Scientist: The target is the bacterial putative sugar phosphate isomerase YwlF: MSAKKVSIGCDHGGFELKERLKKFLEDKGFEVTDHGCYSKESVDYPKFVTPVAADVLSGKADKGIVICTTGIGVSITANKIKGIRCALCHNEHTARMTRLHNDTNMLALGAAEVSEVMADTIAEIFLTTDFSGEAKHQRRIDLITAVEAGEEI

The starting minibinder is: DDEEDDEYDRRENRELYIEDGGRKAKAVFLSLKRFYERKGYSRAQTKQLLRNHFRRRYGEDIFQELLKYFQ

Here is the predicted structure of the unmutated complex.
């Protein structure tokens, strides 16, 4: 089932893109919870990643989207949180593949790395593409989970 | 594998292109053009970046159709 509830967050570098993307998603019928930031004032990106991840882990949101200038820092931060698989996506292909193959629950975007319409396209594909369910991909996801738990693989 | 994934993705993009008469592809094309121009790329560099994106994701034929929006 496609995602319906989306939690979003950004640092100051992603503020304008986040506001535009929020409007786009709401116009498409998504329920968007916005954890900020709420202005261009400087903020440390990890501070907005954790509440987005919390929404995903609790089930308050089906998926999360986090934005900073390059997307790199927010993706690193999100992937430190147990239960999160976050994909930094740059185009339609990476958005589709990460959902089909990796069953990711969070998307990272770099505001300086994607155009506005590309960001809309990435987000829509990410939110509407189901995990393929193929055994080989599930096995690889289980290995990722084992690594997270500190288990030998 | 990567080739199968590329073919799958390209087919999905081409089906959408046919379905919506190229509306979304045009919107992405113009948005990327503006994006590259703001980064300071020349006209020739911008055209090549657009070709690389659309050839891979849609095909050369669709890229050639979209070029009519590149002035």
């Amino acid at each position: 089932m496609s995602a319906k509830k989306v939690s979003i967050g950004c640092d100051h570098g992603g503020f304008e893109l986040k506001e535009r993307l929020k409007k786009f998603l709401e116009d498409k019928g998504f329920e968007v919870t916005d954890h900020g930031c709420y202005s261009k004032e400087s903020v440390d990106y990890p501070k907005f990643v954790t509440p987005v991840a919390a929404d995903v882990l609790s089930g308050k949101a089906d998926k999360g989207i986090v934005i900073c200038t390059t997307g790199i820092g927010v993706s690193i931060t999100a992937n430190k949180i147990k239960g999160i698989r976050c994909a930094l996506c740059h185009n339609e292909h990476t958005a589709r593949m990460t959902r089909l193959h990796n069953d990711t629950n969070m998307l990272a975007l770099g505001a300086a790395e994607v155009s506005e319409v590309m960001a809309d396209t990435i987000a829509e594909i990410f939110l509407t593409t189901d995990f393929s369910g193929e055994a080989k991909h599930q096995r690889r996801i289980d290995l990722i989970t084992a690594v997270e738990a500190g288990e030998e693989i | 594998d990567d080739e199968e994934d590329d073919e799958y993705d390209r087919r999905e993009n081409r089906e959408l292109y046919i379905e919506d008469g190229g509306r979304k592809a045009k919107a992405v094309f113009l948005s990327l053009k503006r994006f590259y121009e703001r980064k300071g790329y020349s006209r020739a560099q911008t055209k090549q970046l657009l070709r690389n994106h659309f050839r891979r994701r849609y095909g050369e034929d669709i890229f050639q159709e979209l070029l009519k929006y590149f002035q």

All structures and effects of sequence changes here are computed predictions, not measurements.

The first candidate is D6→E, in binder helix 1, where the aspartate only grazes target H93. What does it do to the predicted strength of the complex?

Colleague: Strengthens it, so E6 enters the baseline. The glutamate keeps the charge and has a longer reach, but it too only grazes H93, so the contacts don't explain the gain.

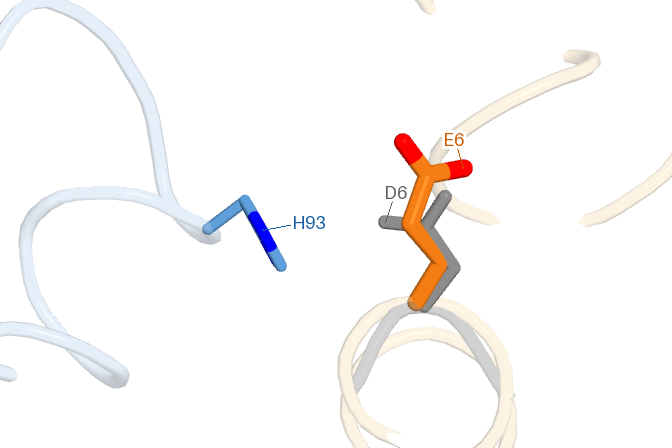
D6→E beside target H93, with the old side chain in gray, the new one in orange and the target in blue. Throughout, dashed lines are the polar contacts of just the one model drawn; the discussion ignores those that don't recur across predictions.

Scientist: Binder L32, in helix 2, rests against target M118. Is predicted binding impaired by L32→Y?

Colleague: Yes, severely. The binder can no longer be placed on the target with confidence. Leucine is a good nonpolar partner for methionine, and tyrosine's larger, hydroxyl-tipped ring probably doesn't fit the same space.

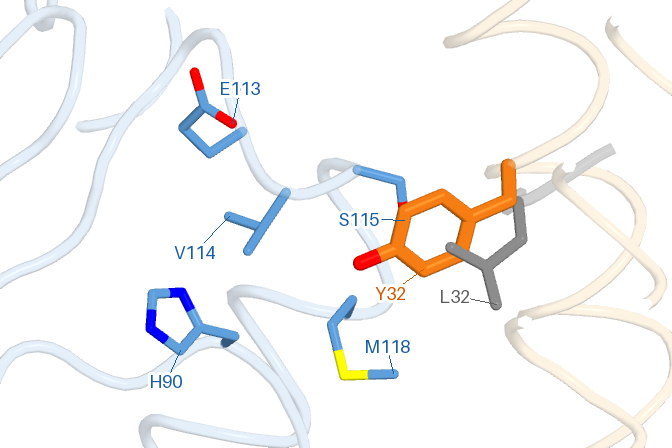
L32→Y with target H90, E113, V114, S115 and M118.

Scientist: Say we engineer in both D9→T and V28→L. In helix 1, D9 lies against target H93 and forms a salt bridge with target R96. In helix 2, V28 just brushes target E92, V117, M118 and T121. Gain, loss, or no real change in modelled binding?

Colleague: Gain, and both edits join the baseline. T9 gives up the salt bridge but stays against H93 and hydrogen-bonds to it, while binder N13 loses a hydrogen bond to R96. L28 settles onto V117 and M118, plausibly because its extra carbon closes a nonpolar gap. Either edit, or both, could account for the gain.

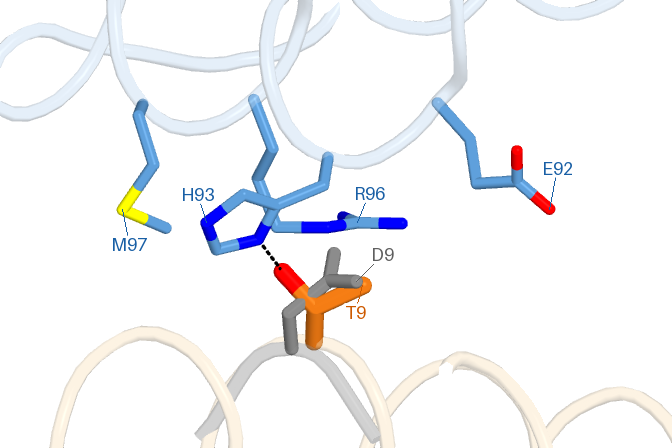
D9→T among target E92, H93, R96 and M97.

Scientist: Binder D5, in helix 1, leans on target M97. Is the D5→S variant predicted to bind worse than the baseline?

Colleague: Yes, far worse. Serine still meets M97, and binder D1 even gains a salt bridge to target K136, so the contacts offer no clear cause. The lost negative charge may matter.

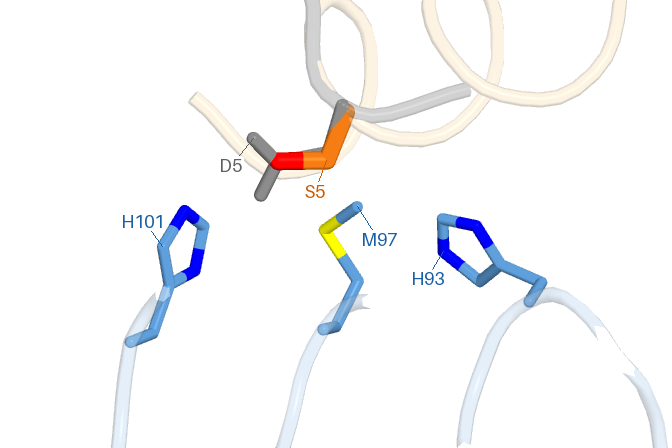
D5→S near target H93, M97 and H101.

Scientist: Binder F35, in helix 2, lies along the target loop from A112 to S115. What does F35→Y do to the computed strength of the complex?

Colleague: Weakens it greatly, leaving no reliable binding arrangement. Tyrosine adds only a hydroxyl, which suggests that the ring's tip has little spare room or no partner for a polar group.

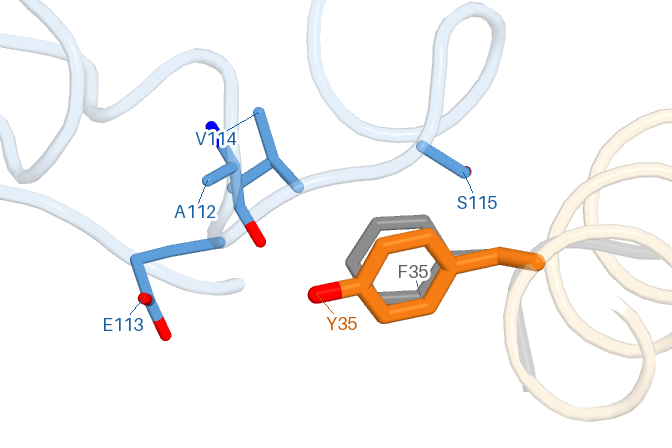
F35→Y laid onto the baseline's pose, beside target A112, E113, V114 and S115.

Scientist: Binder T9 hydrogen-bonds to target H93, and binder L32 contacts target M118. Is modelled binding impaired by T9→Q with L32→D?

Colleague: Yes, badly, and the new contacts are too uncertain to describe. Setting a carboxylate against methionine is likely costly, since it must shed water without finding a countercharge. The glutamine may contribute as well.

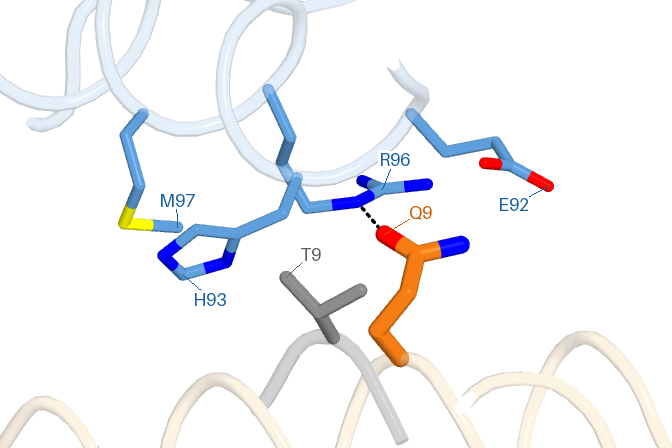
T9→Q with target E92, H93, R96 and M97.

Scientist: Suppose we make D5→E, keeping the charge of the aspartate that sits on target M97. Is a gain, a loss, or no real change in binding expected?

Colleague: A large loss. E5 keeps M97 and adds both contact and a hydrogen bond with target H101, so more contacts need not mean a better design. Since serine also fares poorly, this position may need aspartate's combination of charge and short reach.

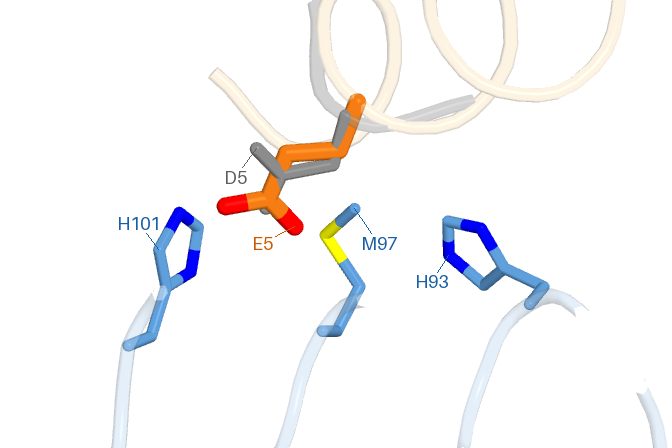
D5→E alongside target H93, M97 and H101.

Scientist: Binder S31, in helix 2, nestles against target V117 and hydrogen-bonds to its backbone and to target S115. Is the S31→Q candidate predicted to bind worse than the baseline?

Colleague: Yes, much worse, with no dependable placement on the target. Glutamine can form hydrogen bonds too, but it probably overshoots partners that serine's short side chain meets at close range.

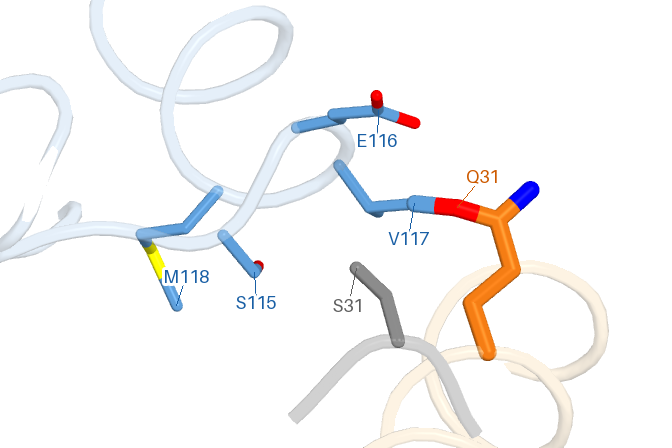
S31→Q next to target S115, E116, V117 and M118.

Scientist: In the baseline's helix 1, E6 now rests on target H93, and E12 on target R96. What do E6→R and E12→P together do to the predicted strength of the complex?

Colleague: Weaken it sharply, and no trustworthy docked structure emerges. Proline lacks the backbone NH that a helix uses for hydrogen bonding, so it may distort helix 1. The pair also makes that helix less negative near R96, and these effects can't be separated.

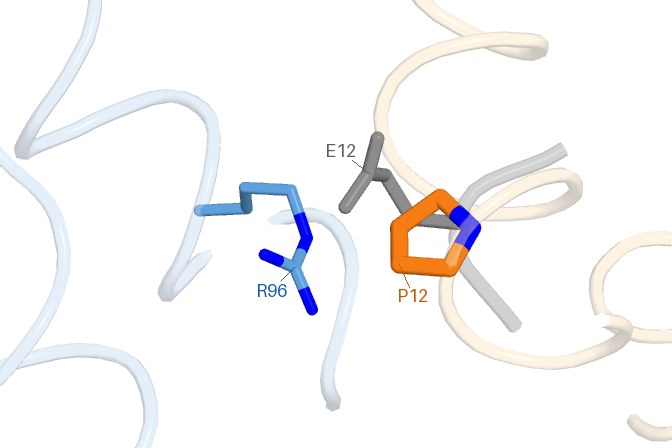
E12→P beside target R96.

Scientist: Is computed binding impaired by T9→M, which replaces the threonine that touches and hydrogen-bonds to target H93?

Colleague: Yes, heavily. Methionine still touches H93, but the hydrogen bond is gone. Elsewhere, binder Y8 loses target L100, binder E12 loses target R96, and binder R57 trades H93 for target N91 and a salt bridge with target E92. Threonine's small size and hydroxyl may help seat this whole region.

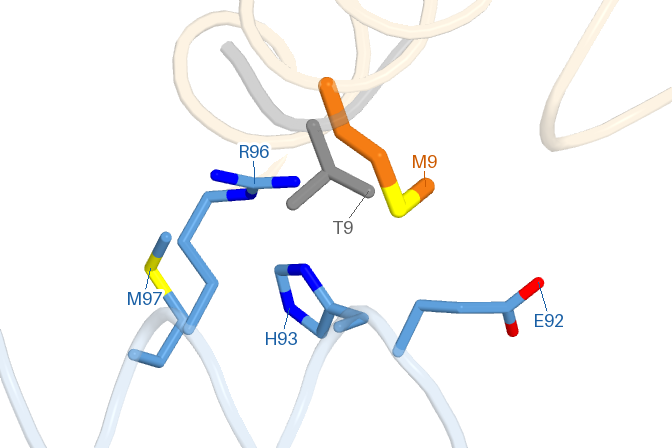
T9→M amid target E92, H93, R96 and M97.

Scientist: Binder Y8, in helix 1, lies across target R96 and L100, next to T9 on target H93. Say we introduce Y8→E and T9→N. Gain, loss, or no real change in predicted binding?

Colleague: A large loss, with the binder's position left uncertain. Glutamate probably can't replace a broad ring against leucine and the arginine's hydrocarbon stem. Asparagine may also miss threonine's bonding geometry, so neither edit takes the blame alone.

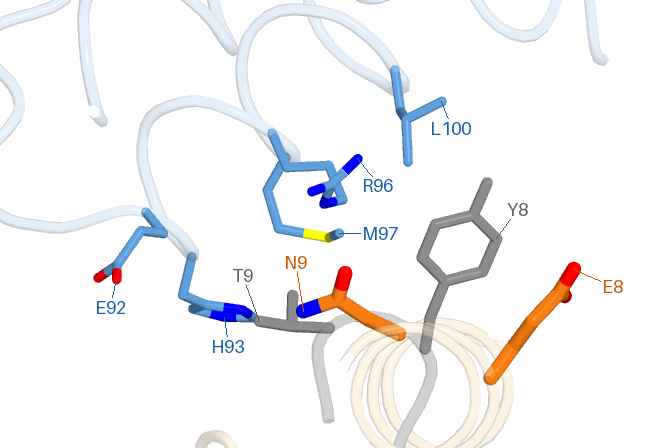
Y8→E and T9→N with target E92, H93, R96, M97 and L100.

Scientist: Binder L28 sits on target V117 and M118. Is the L28→F variant expected to bind worse than the baseline?

Colleague: Yes, far worse, and it yields no convincing complex. Phenylalanine is still hydrophobic, so shape is the likely problem: a wide, rigid ring may crowd a patch that accommodates leucine.

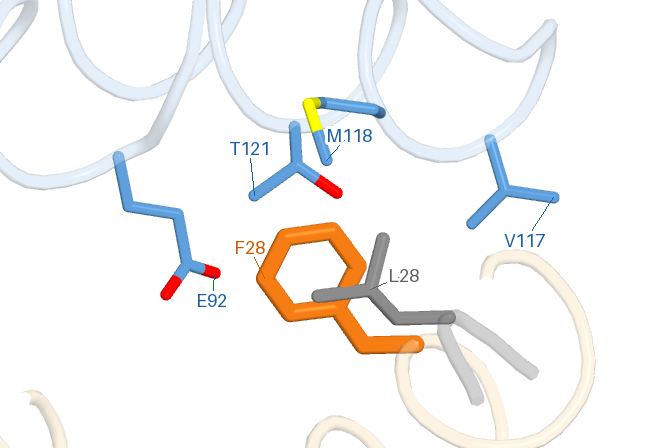
L28→F near target E92, V117, M118 and T121.

Scientist: S31→Y replaces the serine hydrogen-bonded to target S115 and the backbone of target V117. What does it do to the modelled strength of the complex?

Colleague: Weakens it greatly, and no contacts can be assigned with confidence. Tyrosine keeps a hydroxyl but holds it at the far end of a ring. As with glutamine, the side chain seems too large for such a close approach.

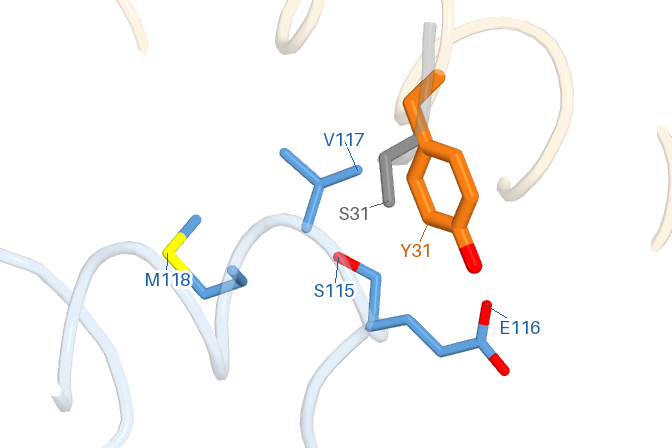
S31→Y beside target S115, E116, V117 and M118.

Scientist: Binder L28 covers target V117 and M118, while binder R57, in helix 3, lies against target E92 and H93. Is predicted binding impaired by L28→E with R57→I?

Colleague: Yes, severely, with no well-defined bound arrangement. A charge on the nonpolar V117 and M118 patch is a plausible cause, though the shorter, branched isoleucine might also fail to reach H93.

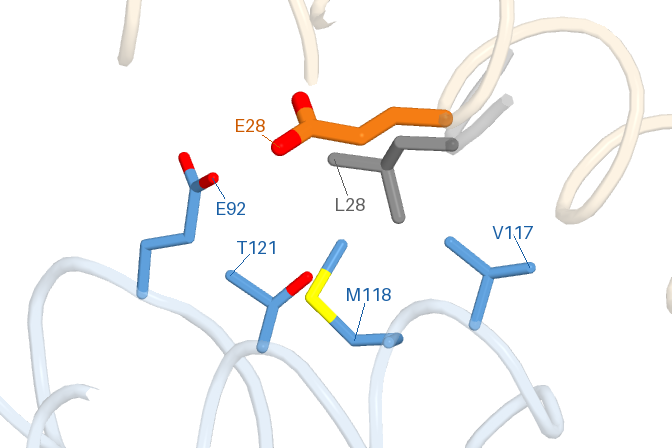
L28→E among target E92, V117, M118 and T121.

Scientist: Say we combine Y8→F, at the ring on target R96 and L100, with L28→V, undoing the leucine on target V117 and M118. Gain, loss, or no real change in computed binding?

Colleague: A large loss. F8 keeps both partners, but V28 only skims V117, M118 and target T121. Binder K24 gains a hydrogen bond to T121 and is no longer close to the like charge of target K28. Looser packing at binder position 28 is a reasonable explanation, but the missing tyrosine hydroxyl could also count.

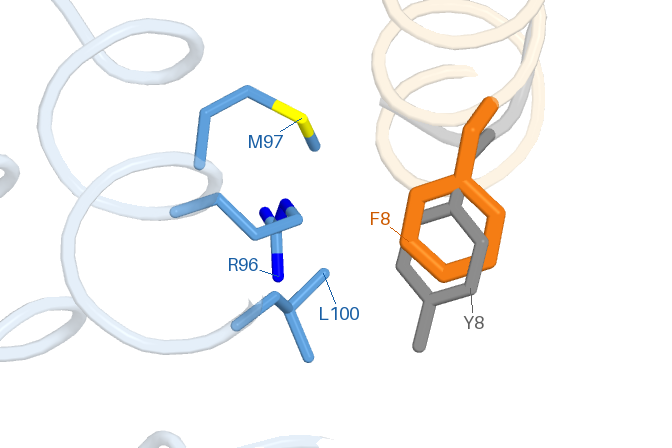
Y8→F with target R96, M97 and L100.

Scientist: In binder helix 2, F35 spans target A112 to S115, and K39 hydrogen-bonds to the backbone of A112. Is a candidate with F35→W and K39→R predicted to bind worse than the baseline?

Colleague: Yes, much worse. Both new residues keep the old contacts, and binder N13 regains its hydrogen bond to target R96, so the contacts don't account for it. One or both of the bulkier side chains may sit less comfortably against the loop.

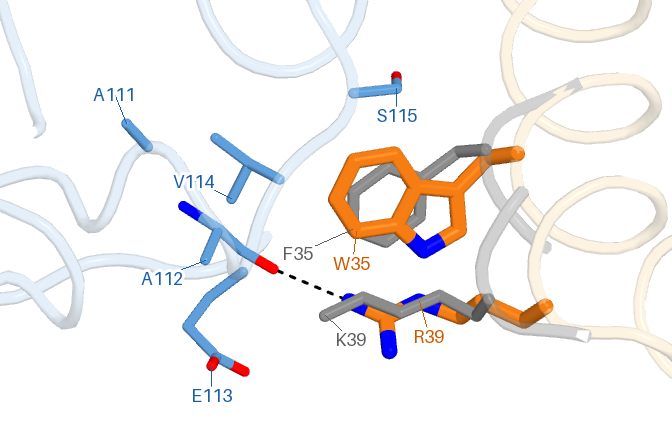
F35→W and K39→R along target A111, A112, E113, V114 and S115.

Scientist: R57→W replaces the arginine lying against target E92 and H93. What does it do to the predicted strength of the complex?

Colleague: Strengthens it greatly, and W57 joins the baseline. The tryptophan rests on H93, while neighbouring binder Y58 gains a hydrogen bond to E92. The flat indole probably offers the histidine ring a better surface, and it may leave E92 free to meet the tyrosine.

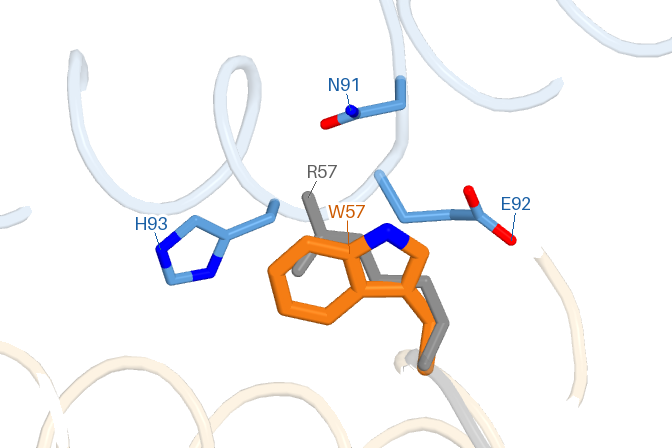
R57→W beside target N91, E92 and H93.

Scientist: On that baseline, is modelled binding impaired by S31→K, at the serine that bonds to target S115 and V117?

Colleague: Yes, drastically, and the binder has no reliable position. Lysine is long and charged, and lacks the hydroxyl. Three chemically different, larger residues all fare poorly here, which points to a tight space.

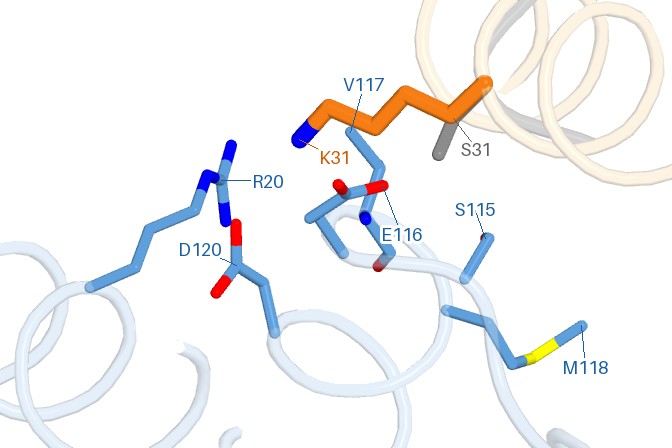
S31→K laid onto the baseline's pose, with target R20, S115, E116, V117, M118 and D120.

Scientist: Binder T9 now touches target E92 as well as its hydrogen-bond partner H93, while binder R38, in helix 2, has no consistent target contact. Say we make T9→Q and R38→K. Gain, loss, or no real change in expected binding?

Colleague: A large loss. Q9 still touches E92 and H93, but its hydrogen bond goes to target R96 instead, and K38 finds no lasting partner. Losing the bond to H93 would fit the methionine result, although an indirect effect of R38→K can't be excluded.

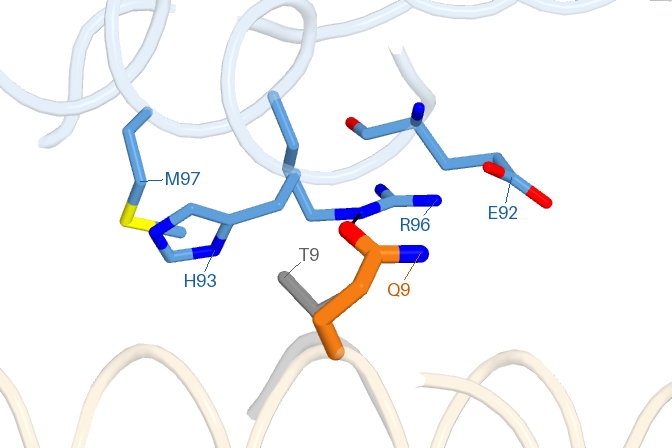
T9→Q near target E92, H93, R96 and M97.

Scientist: Which design ranks best overall?

Colleague: The one carrying D6→E, D9→T, V28→L and R57→W. It is predicted to bind far better than the start, and its interface is modelled with confidence. Its sequence is: DDEEDEEYTRRENRELYIEDGGRKAKALFLSLKRFYERKGYSRAQTKQLLRNHFRRWYGEDIFQELLKYFQ

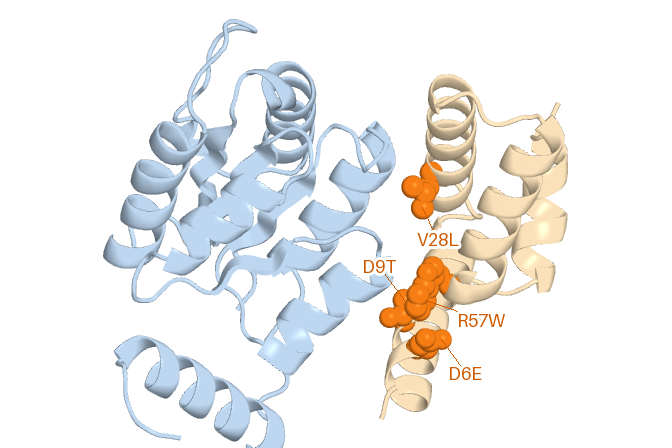
The whole final complex, with the target in pale blue, the binder in pale orange and the side chains that differ from the start as orange spheres.

Scientist: So what does this target want from a binder?

Colleague: The predictions favor a close fit in two regions. Around target H93, they favor a small hydrogen-bonding threonine at binder position 9 and a broad tryptophan at 57, with binder Y58 and H53 bonding to target E92. Along the same target helix, binder Y8 covers R96 and L100, binder E12 meets R96, and a short acidic residue at binder position 5 sits on M97. Glutamate is preferred to aspartate at binder position 6, for no evident reason.

In the other region, they favor leucines at binder positions 28 and 32 on the patch formed by target V117 and M118, a small serine at 31 bonding to target S115 and the V117 backbone, and a plain phenylalanine at 35 along the adjoining loop. Binder K39 holds the backbone of target A112, and binder K24 pairs with target E124.

They disfavor larger residues at binder position 31, aromatic rings at 28 or 32, tyrosine at 35, methionine at 9, and serine or glutamate at 5. Charges on the leucine positions and proline in helix 1 also look risky, though that evidence comes only from paired edits.